# Mutating an antibody Fv against a Rhodospirillales cyclase

The target was a cyclase from Rhodospirillales, possibly a single domain of the protein. Its sequence: MWTGDEADRPPLDIDARWIRVTEVRSPFVLFEFTIGDPDLTVELIMPYPAFEEFRRVQHAIVDISPEAAAPLRALAARTPAAVAM

The site lay across strands, a loop and nearby helices, where hydrophobic side chains sat beside charged ones. The binder was an antibody Fv, which started as: VH: DVQLQESGPSLVKPSQTLSLTCSVTGDSIYPNALSWIRKFPGNRLEYMGYVLFLNFTFYNPSLKSRISITRDTSKNQYYLDLNSVTTEDTATYYCANVFMDYWGQGTLVTVSA VL: DIVLTQSPATLSVTPGNSVSLSCRASQSDDGFNHWYQQKSHESPRLLIKYVDTLASGIPSRFSGSGSGTDFTLSINSVETEDFGMYFCQQLDVNYFTFGGGTKLEIK

The two are predicted to dock like this:
């Protein structure tokens, strides 16, 4: 619960980009993408090659939900994203 | 729940551009991602392509020079343009989410002189 | 460039009997096989996803199996509402391909 004013919060890193992979529905990766403020989060769907290129271009920090980890590894092993693009 | 509805002309002349709209209402669990599929007379289905967030697209190679799939997020609408149509493009056209578990009702487009 | 060949093209069956529909891919791929049903005047309906997983709301008399290049949709004890077209689909990052379909009709 937010209980303070803006001065009590650490400064936002407006350059930080975050990806949280929430689900894999082959060949698609479902993820949340955050720029700086956690409240500025969008939900996205991309095929694996596009997801890898997006991750690379955004220089994003990636967090993978436990249920998505094994399916994502399997998809990555079958689909060389950077080379295929 | 997501609901999809195709709209557009039912008759298009050869060499013209076929233009269709898919209107999406309801829960948008998978926002900004939509596919187009068509069914020919004779019951053959063809996947045409999809559009995703940031206008990332995939087009069936057989259509790549003629097809454009776009979106307008402010209207929650998606568009199919198919250029230079012939009678062989006569089909029922469907929009569906990219996982194809939600489909529109389909719209028959006839290409005839 | 994957071709999915469904056989037979038409399958006549008496209600109560069981059937199997075949889908063969022209090459083995890492994509996933899905099955759709389309009845007259209806949109396609997802039946089986990822080879063998029932889609939401689909009766348990439907099942899927297969691997590599050979996939099967089975209907145990066909009911009158099951008649119509059945399509397999193969998905991969580079292609989204439907088979030619099998028409299931009353014998």
């Amino acid at each position: 619960m937010w209980t303070g004013d803006e001065a009590d919060r650490p400064p936002l890193d407006i350059d930080a980009r975050w990806i949280r992979v929430t689900e894999v529905r082959s060949p698609f990766v479902l993820f949340e993408f955050t720029i700086g403020d956690p409240d500025l989060t969008v939900e996205l769907i991309m095929p694996y090659p596009a997801f890898e290129e997006f991750r690379r271009v955004q220089h994003a920090i990636v967090d993978i939900s436990p249920e998505a980890a094994a399916p994502l590894r399997a998809l990555a092993a079958r689909t060389p994203a950077a080379v295929a693009m | 729940d997501v609901q999809l509805q195709e709209s557009g002309p039912s008759l298009v002349k050869p060499s013209q551009t076929l233009s269709l709209t898919c209107s999406v209402t309801g829960d948008s669990i998978y926002p900004n991602a939509l596919s187009w599929i068509r069914k020919f007379p004779g019951n053959r289905l063809e996947y045409m392509g999809y559009v995703l967030f940031l206008n990332f697209t995939f087009y069936n190679p057989s259509l790549k020079s003629r097809i454009s799939i776009t979106r307008d997020t402010s209207k929650n609408q998606y568009y199919l343009d198919l250029n230079s149509v012939t009678t062989e493009d006569t089909a029922t056209y469907y929009c569906a989410n990219v996982f194809m578990d939600y489909w529109g009702q389909g719209t028959l487009v006839t290409v005839s002189a | 460039d994957i071709v999915l060949t469904q056989s037979p093209a038409t399958l006549s069956v008496t209600p109560g009997n069981s059937v199997s529909l075949s889908c063969r891919a022209s090459q083995s791929d890492d994509g996933f096989n899905h099955w759709y049903q389309q009845k007259s005047h209806e949109s396609p309906r997802l039946l089986i996803k990822y080879v063998d997983t029932l889609a939401s709301g689909i009766p348990s008399r439907f099942s899927g199996s297969g691997s590599g290049t050979d996939f099967t949709l089975s209907i145990n004890s066909v009911e009158t509402e099951d008649f119509g077209m059945y399509f397999c689909q193969q998905l991969d990052v580079n292609y989204f391909t439907f088979g030619g379909g099998t028409k299931l009709e009353i014998k």

All structures and binding effects described here were computed, and none was measured. H: and L: mark the binder's heavy and light chains, and residues without a prefix belong to the target. Numbering is sequential along each chain and follows no antibody scheme. Each variant was built on, and compared with, the best design so far, called the template.

## Y to L at position H:50

In the starting design, H:Y50 of CDR-H2 rested against F28 on a target strand. With leucine in its place, the modelled interface deteriorated, and no reliable pose emerged. Leucine is hydrophobic too, so the position probably needed the reach or flat face of a ring.

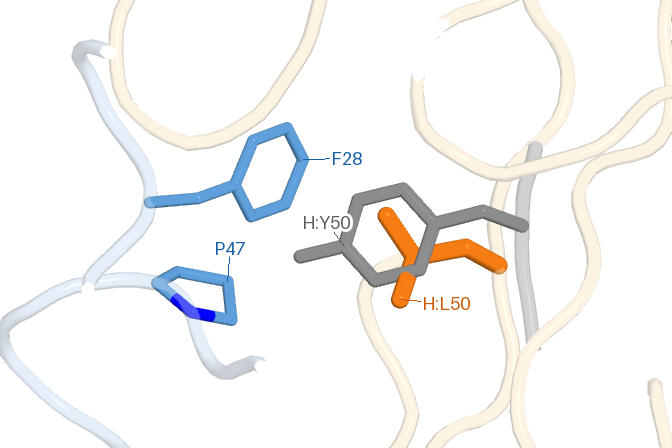
Y to L at position H:50, with the old side chain gray, the new one orange, and target residues F28 and P47 blue. Throughout, dashed lines are the polar contacts of just the one model drawn; some don't hold up in repeat predictions, and the text doesn't count them.

## V to F at position H:98, D to Y at L:30, F to S at L:32, Y to D at L:50

H:V98 in CDR-H3 touched F28, and L:F32 in CDR-L1 lay against S26. L:D30 only grazed R78, as L:Y50 did R25 and S26. This variant came out behind in the prediction. It could not be placed with confidence, and no single mutation could be blamed.

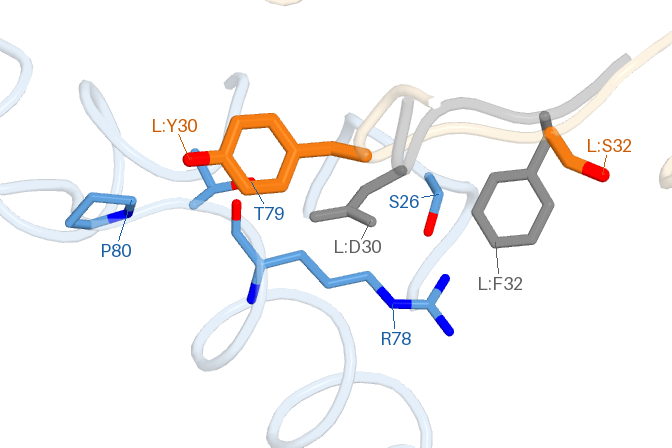
D to Y at position L:30 and F to S at L:32, laid onto the template's pose beside S26, R78, T79 and P80.

## F to Y at position H:99

H:F99 in CDR-H3 sat among R25, F28, L30 and I45, and tyrosine added just a hydroxyl to its ring. The result was a far poorer predicted binder with no dependable pose. The largely hydrophobic patch may have offered the hydroxyl neither room nor a hydrogen-bond partner.

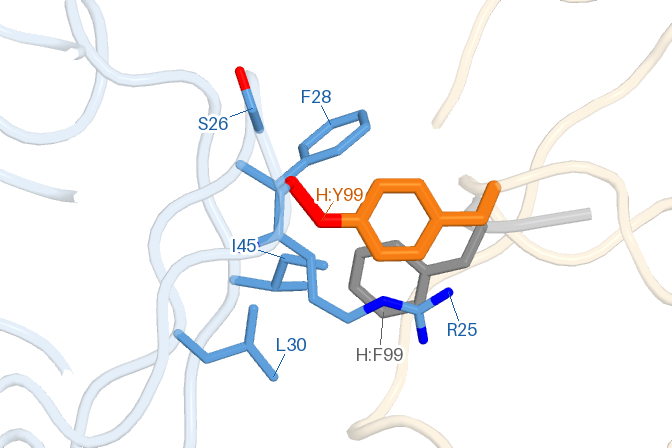
F to Y at position H:99, with R25, S26, F28, L30 and I45.

## L to T at position H:54

H:L54 in CDR-H2, which only brushed the target's F54, became the smaller, more polar threonine. The modelled interface deteriorated sharply, leaving the pose uncertain. So slight a contact did not explain so large a loss.

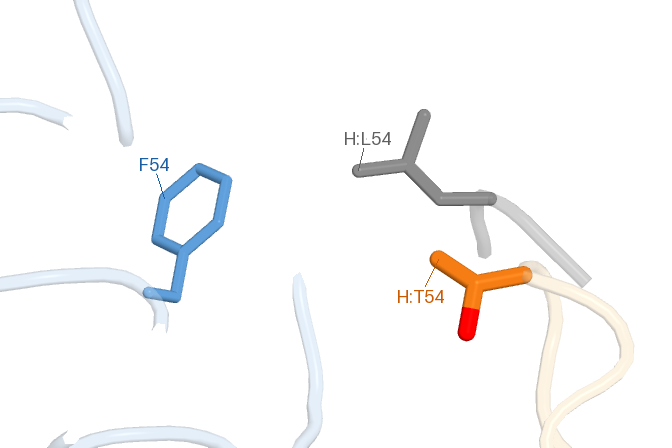
L to T at position H:54, beside the target's F54.

## Y to R at position H:50

Here the ring of H:Y50, which lay against F28, gave way to a long, positively charged side chain. The variant fell far behind in the prediction and had no trustworthy pose. Together with the leucine result, this suggested that F28 favored an aromatic neighbor and tolerated a charge especially badly.

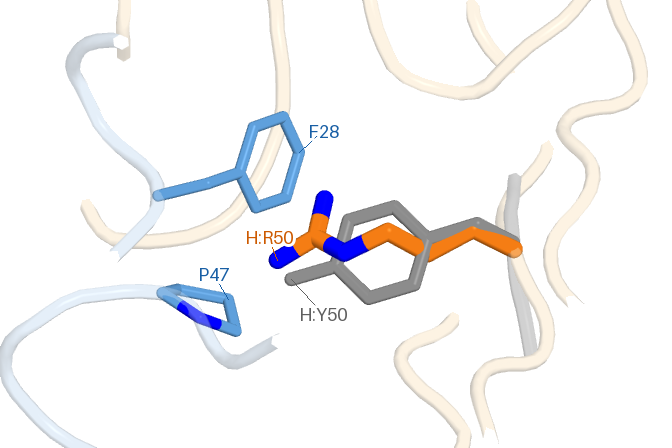
Y to R at position H:50, with F28 and P47.

## L to F at position H:52, F to Y at H:53, F to N at H:99, D to E at L:30

In CDR-H2, H:L52 skimmed I45, M46 and P47, while H:F53 leaned on L44. H:F99 occupied the patch of R25, F28, L30 and I45, and L:D30 grazed R78. The combination was a much poorer predicted binder, and its placement was unresolved. Losing the H:99 ring was a plausible cause, although the other mutations may have contributed.

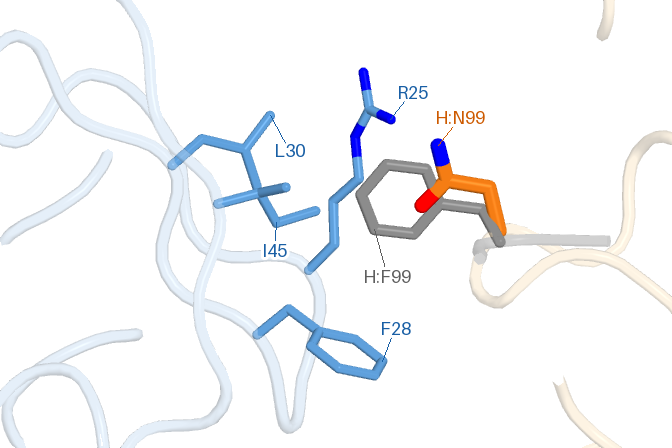
F to N at position H:99, with R25, F28, L30 and I45.

## V to D at position H:98

H:V98, a small hydrophobic neighbor of F28, was exchanged for aspartate. The modelled interface deteriorated greatly, and no convincing pose was found. A carboxylate is costly to remove from water, and the ring of F28 probably offered little in return.

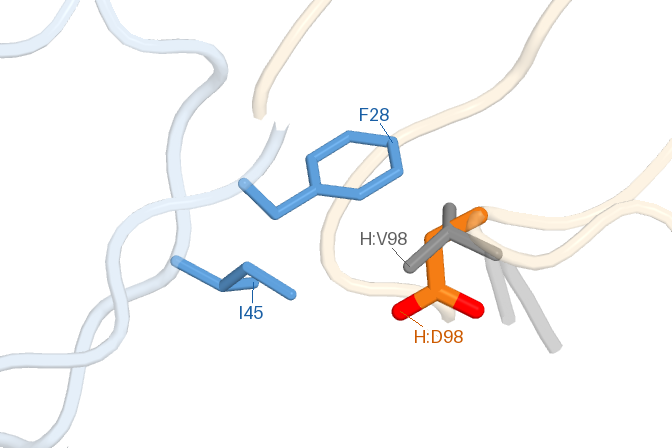
V to D at position H:98, with F28 and I45.

## F to R at position H:53

H:F53 in CDR-H2 leaned on L44 in a target strand. With arginine there, the variant came out ahead in the prediction and became the template.

H:R53 kept the L44 contact, reached V42 and hydrogen-bonded to the backbone of E43. Nearby, H:L54 settled against L44 and H:F56 against M46. Arginine likely suited this spot because its aliphatic stem could cover hydrophobic side chains while its tip donated a hydrogen bond, which phenylalanine's ring cannot do.

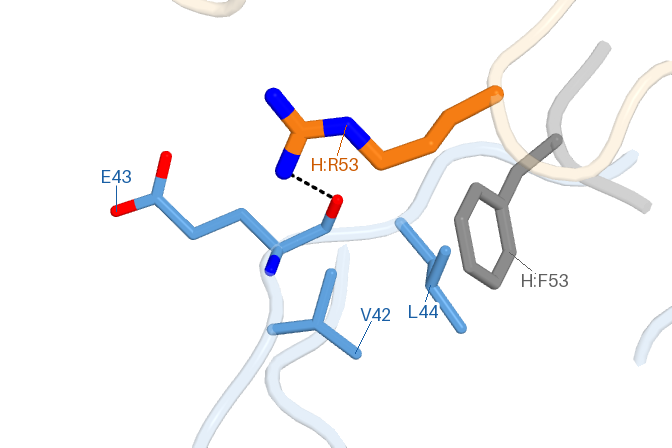
F to R at position H:53, with V42, E43 and L44.

## L to G at position H:54, D to N at H:101, F to V at L:32, F to I at L:96

In the new template, H:L54 touched L44, and H:D101 of CDR-H3 formed a salt bridge with R25. L:F32 lay against S26 and R78, and L:F96 of CDR-L3 against F28. Mutating them together gave a poorer predicted binder.

L:V32 only brushed S26, and the other new residues made no lasting contact. H:F56 shifted from M46 to P47, H:Y30 lost I45, and H:R53 lost V42. Smaller side chains and the missing charge probably thinned the interface, though their effects could not be separated.

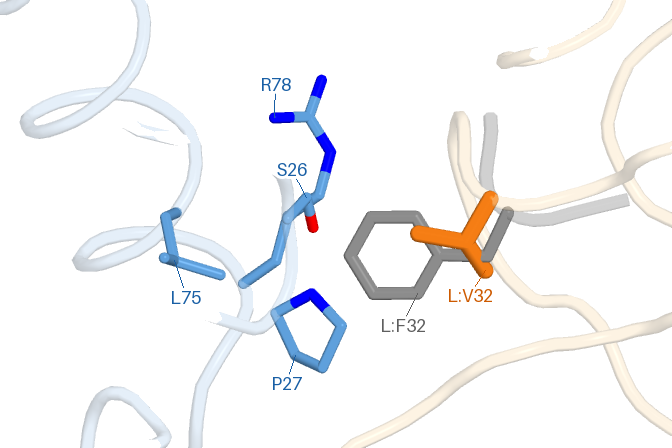
F to V at position L:32, with S26, P27, L75 and R78.

## F to Y at position H:56

H:F56 in CDR-H2 rested on M46 and on A50, a helix residue. When its ring gained a hydroxyl, the modelled interface improved, and the mutation was carried forward.

H:Y56 retained A50 but no longer lay against M46. In CDR-H1, H:Y30 moved against R25 and recovered the hydrogen bond it had made to that residue at the start. The new hydroxyl had no evident target partner, so the benefit may have been indirect.

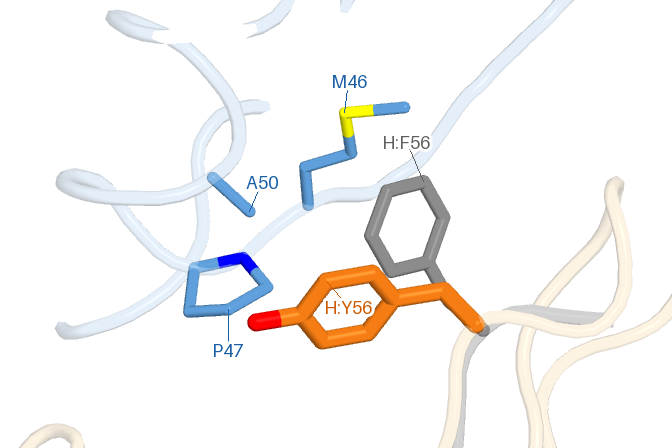
F to Y at position H:56, with M46, P47 and A50.

## L to E at position H:34, M to A at H:100, L to S at L:91, F to L at L:96

Neither H:L34 nor H:M100 touched the target consistently. In CDR-L3, L:L91 sat against P27 and L:F96 against F28. This variant was a better predicted binder, and all four mutations entered the template.

L:S91 nestled against S26 and P27 and hydrogen-bonded to S26 and R78, engaging R78 through its own backbone as well. L:L96 only skimmed S26, P27 and F28, while H:E34 and H:A100 still made no steady contact. Elsewhere, H:Y50 gained P47, L:D30 gained A74, and L:F32 exchanged R78 for V24. Packing was lost between H:Y30 and R25 and between H:R53 and V42.

A small hydroxyl side chain linking the target's loop to the helix residue R78 was an attractive explanation, but the serine was never tested alone.

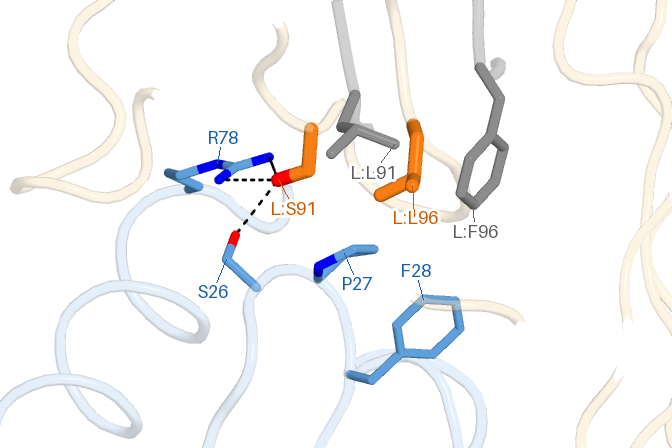
L to S at position L:91 and F to L at L:96, with S26, P27, F28 and R78.

## Y to V at position H:30, F to K at H:99, D to R at L:29, Y to E at L:95

H:Y30 hydrogen-bonded to R25 and touched the target's L30, while H:F99 covered R25, F28, L30 and I45. L:D29 grazed R78, and L:Y95 grazed P27. In the prediction, this variant came out far behind.

H:K99 formed a salt bridge with E23 and a backbone hydrogen bond to R25, but gave up F28 and I45. H:V30 lost steady contact, L:R29 put a positive charge near R78, and L:E95 remained marginal. New contacts elsewhere included H:V98 with I45. Lost ring packing and charge repulsion probably outweighed the gains.

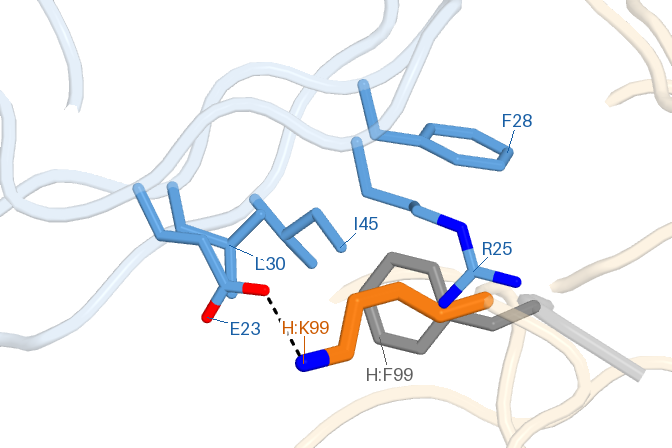
F to K at position H:99, with E23, R25, F28, L30 and I45.

## D to K at position L:92

L:D92 in CDR-L3 hydrogen-bonded to R78 through its backbone. Reversing its charge left the modelled interface about as good as before, and the template kept aspartate. L:K92 made the same bond, which likely explained why the side chain mattered little.

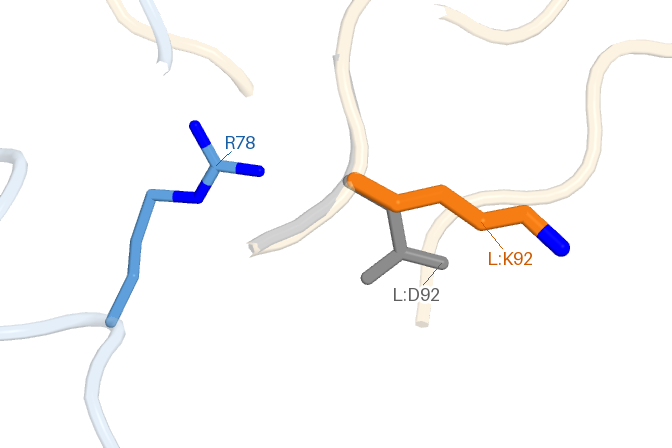
D to K at position L:92, beside R78.

## E to W at position H:34, V to N at L:93, N to P at L:94, L to Y at L:96

H:E34 had no stable target contact, and L:V93 rested on P49. L:N94 and L:L96 made only glancing contacts around P27 and F28. With these mutations, the modelled interface deteriorated.

Yet L:N93 touched P27 and P49 and hydrogen-bonded to T79 and the backbone of Y48. L:P94 met P47, and L:Y96 lay against P27 and F28. Meanwhile, L:D30 lost A74 and L:F32 lost V24 and P71. The contacts did not clearly explain the outcome, but the bulky tryptophan or rigid proline may have strained the binder.

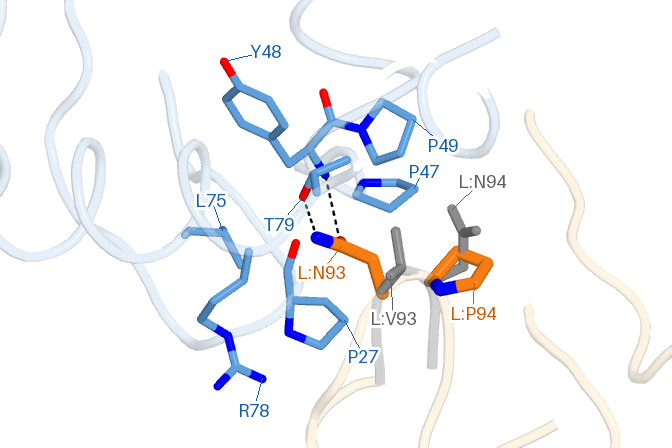
V to N at position L:93 and N to P at L:94, with P27, P47, Y48, P49 and T79 among the target residues.

## F to Q at position L:32

The ring of L:F32 in CDR-L1 spanned V24, R25, S26 and P71. The glutamine variant came out roughly level in the prediction and was not adopted. L:Q32 retained only S26, suggesting that the ring's wider contacts added little net benefit.

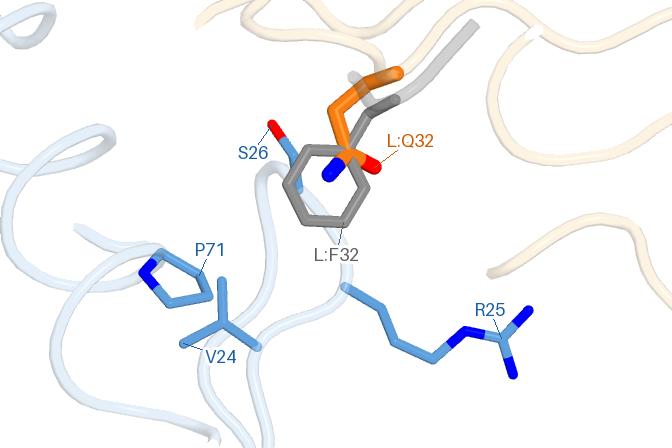
F to Q at position L:32, with V24, R25, S26 and P71.

## F to H at position H:99

H:F99, still set among R25, F28, L30 and I45, was replaced by a smaller, more polar ring. This made a poorer predicted binder.

H:H99 held R25 and F28 but lost L30 and I45. H:R53 regained V42, while L:F32 lost V24, R25 and P71. As with tyrosine, being aromatic was apparently not enough, and the patch seemed to prefer a nonpolar ring of phenylalanine's size.

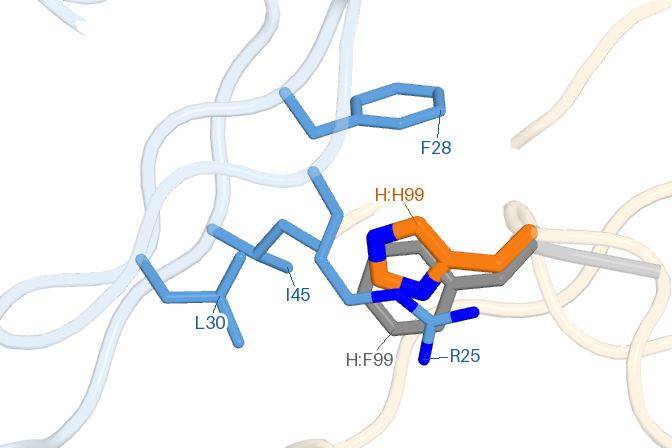
F to H at position H:99, with R25, F28, L30 and I45.

## F to N at position H:99, S to G at L:28, Y to D at L:95, L to I at L:96

H:F99 filled the same patch, whereas the light-chain residues made faint contacts: L:S28 with R78, L:Y95 with P27, and L:L96 with S26, P27 and F28. The variant landed far behind in the prediction, without a credible pose. This fitted the other H:99 results, although asparagine's effect was again not isolated.

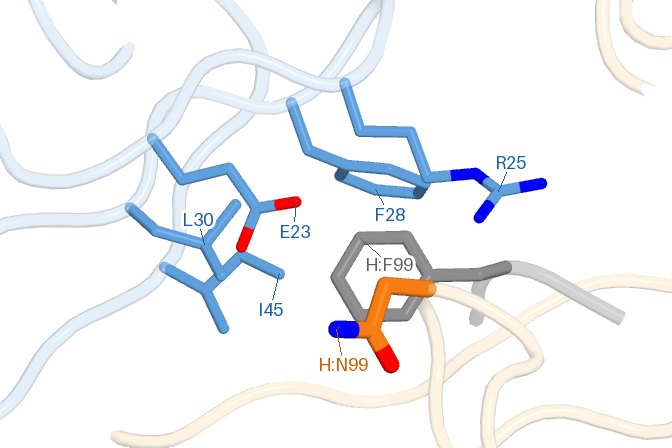
F to N at position H:99, with E23, R25, F28, L30 and I45.

## The final design

The best design overall was: VH: DVQLQESGPSLVKPSQTLSLTCSVTGDSIYPNAESWIRKFPGNRLEYMGYVLRLNYTFYNPSLKSRISITRDTSKNQYYLDLNSVTTEDTATYYCANVFADYWGQGTLVTVSA VL: DIVLTQSPATLSVTPGNSVSLSCRASQSDDGFNHWYQQKSHESPRLLIKYVDTLASGIPSRFSGSGSGTDFTLSINSVETEDFGMYFCQQSDVNYLTFGGGTKLEIK

It carried F to R at position H:53, F to Y at H:56, and the jointly introduced L to E at H:34, M to A at H:100, L to S at L:91 and F to L at L:96. It was a far better predicted binder than the start, and its interface was modelled with confidence.

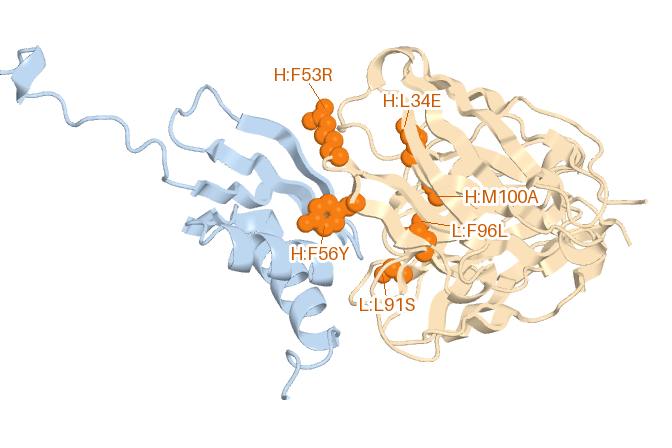
The whole final complex, with the target pale blue, the binder pale orange, and side chains that differ from the start as orange spheres.

## What this target wanted from a binder

The predictions favored hydrophobic cover for F28 and its neighbors L30 and I45: phenylalanine at H:99, tyrosine's ring at H:50, and a nonpolar residue such as valine at H:98. Beside this core, R25 had a hydrogen bond with H:Y30 and a salt bridge with H:D101, though neither position was mutated alone.

Around the core, they favored side chains that combined packing with polarity. These were arginine at H:53 along E43 and L44, tyrosine at H:56 by A50 and, within a group of mutations, serine at L:91 between S26 and R78. Leucine was preferred at H:54, where it ended up against L44 and F54. L:32 tolerated glutamine, and L:92 tolerated lysine.

The predictions argued against charge at H:50 or H:98, added polarity at H:99, and smaller side chains at H:50 or H:54. They also warned against judging a variant by its new hydrogen bonds or salt bridges, especially when those came at the expense of the hydrophobic core.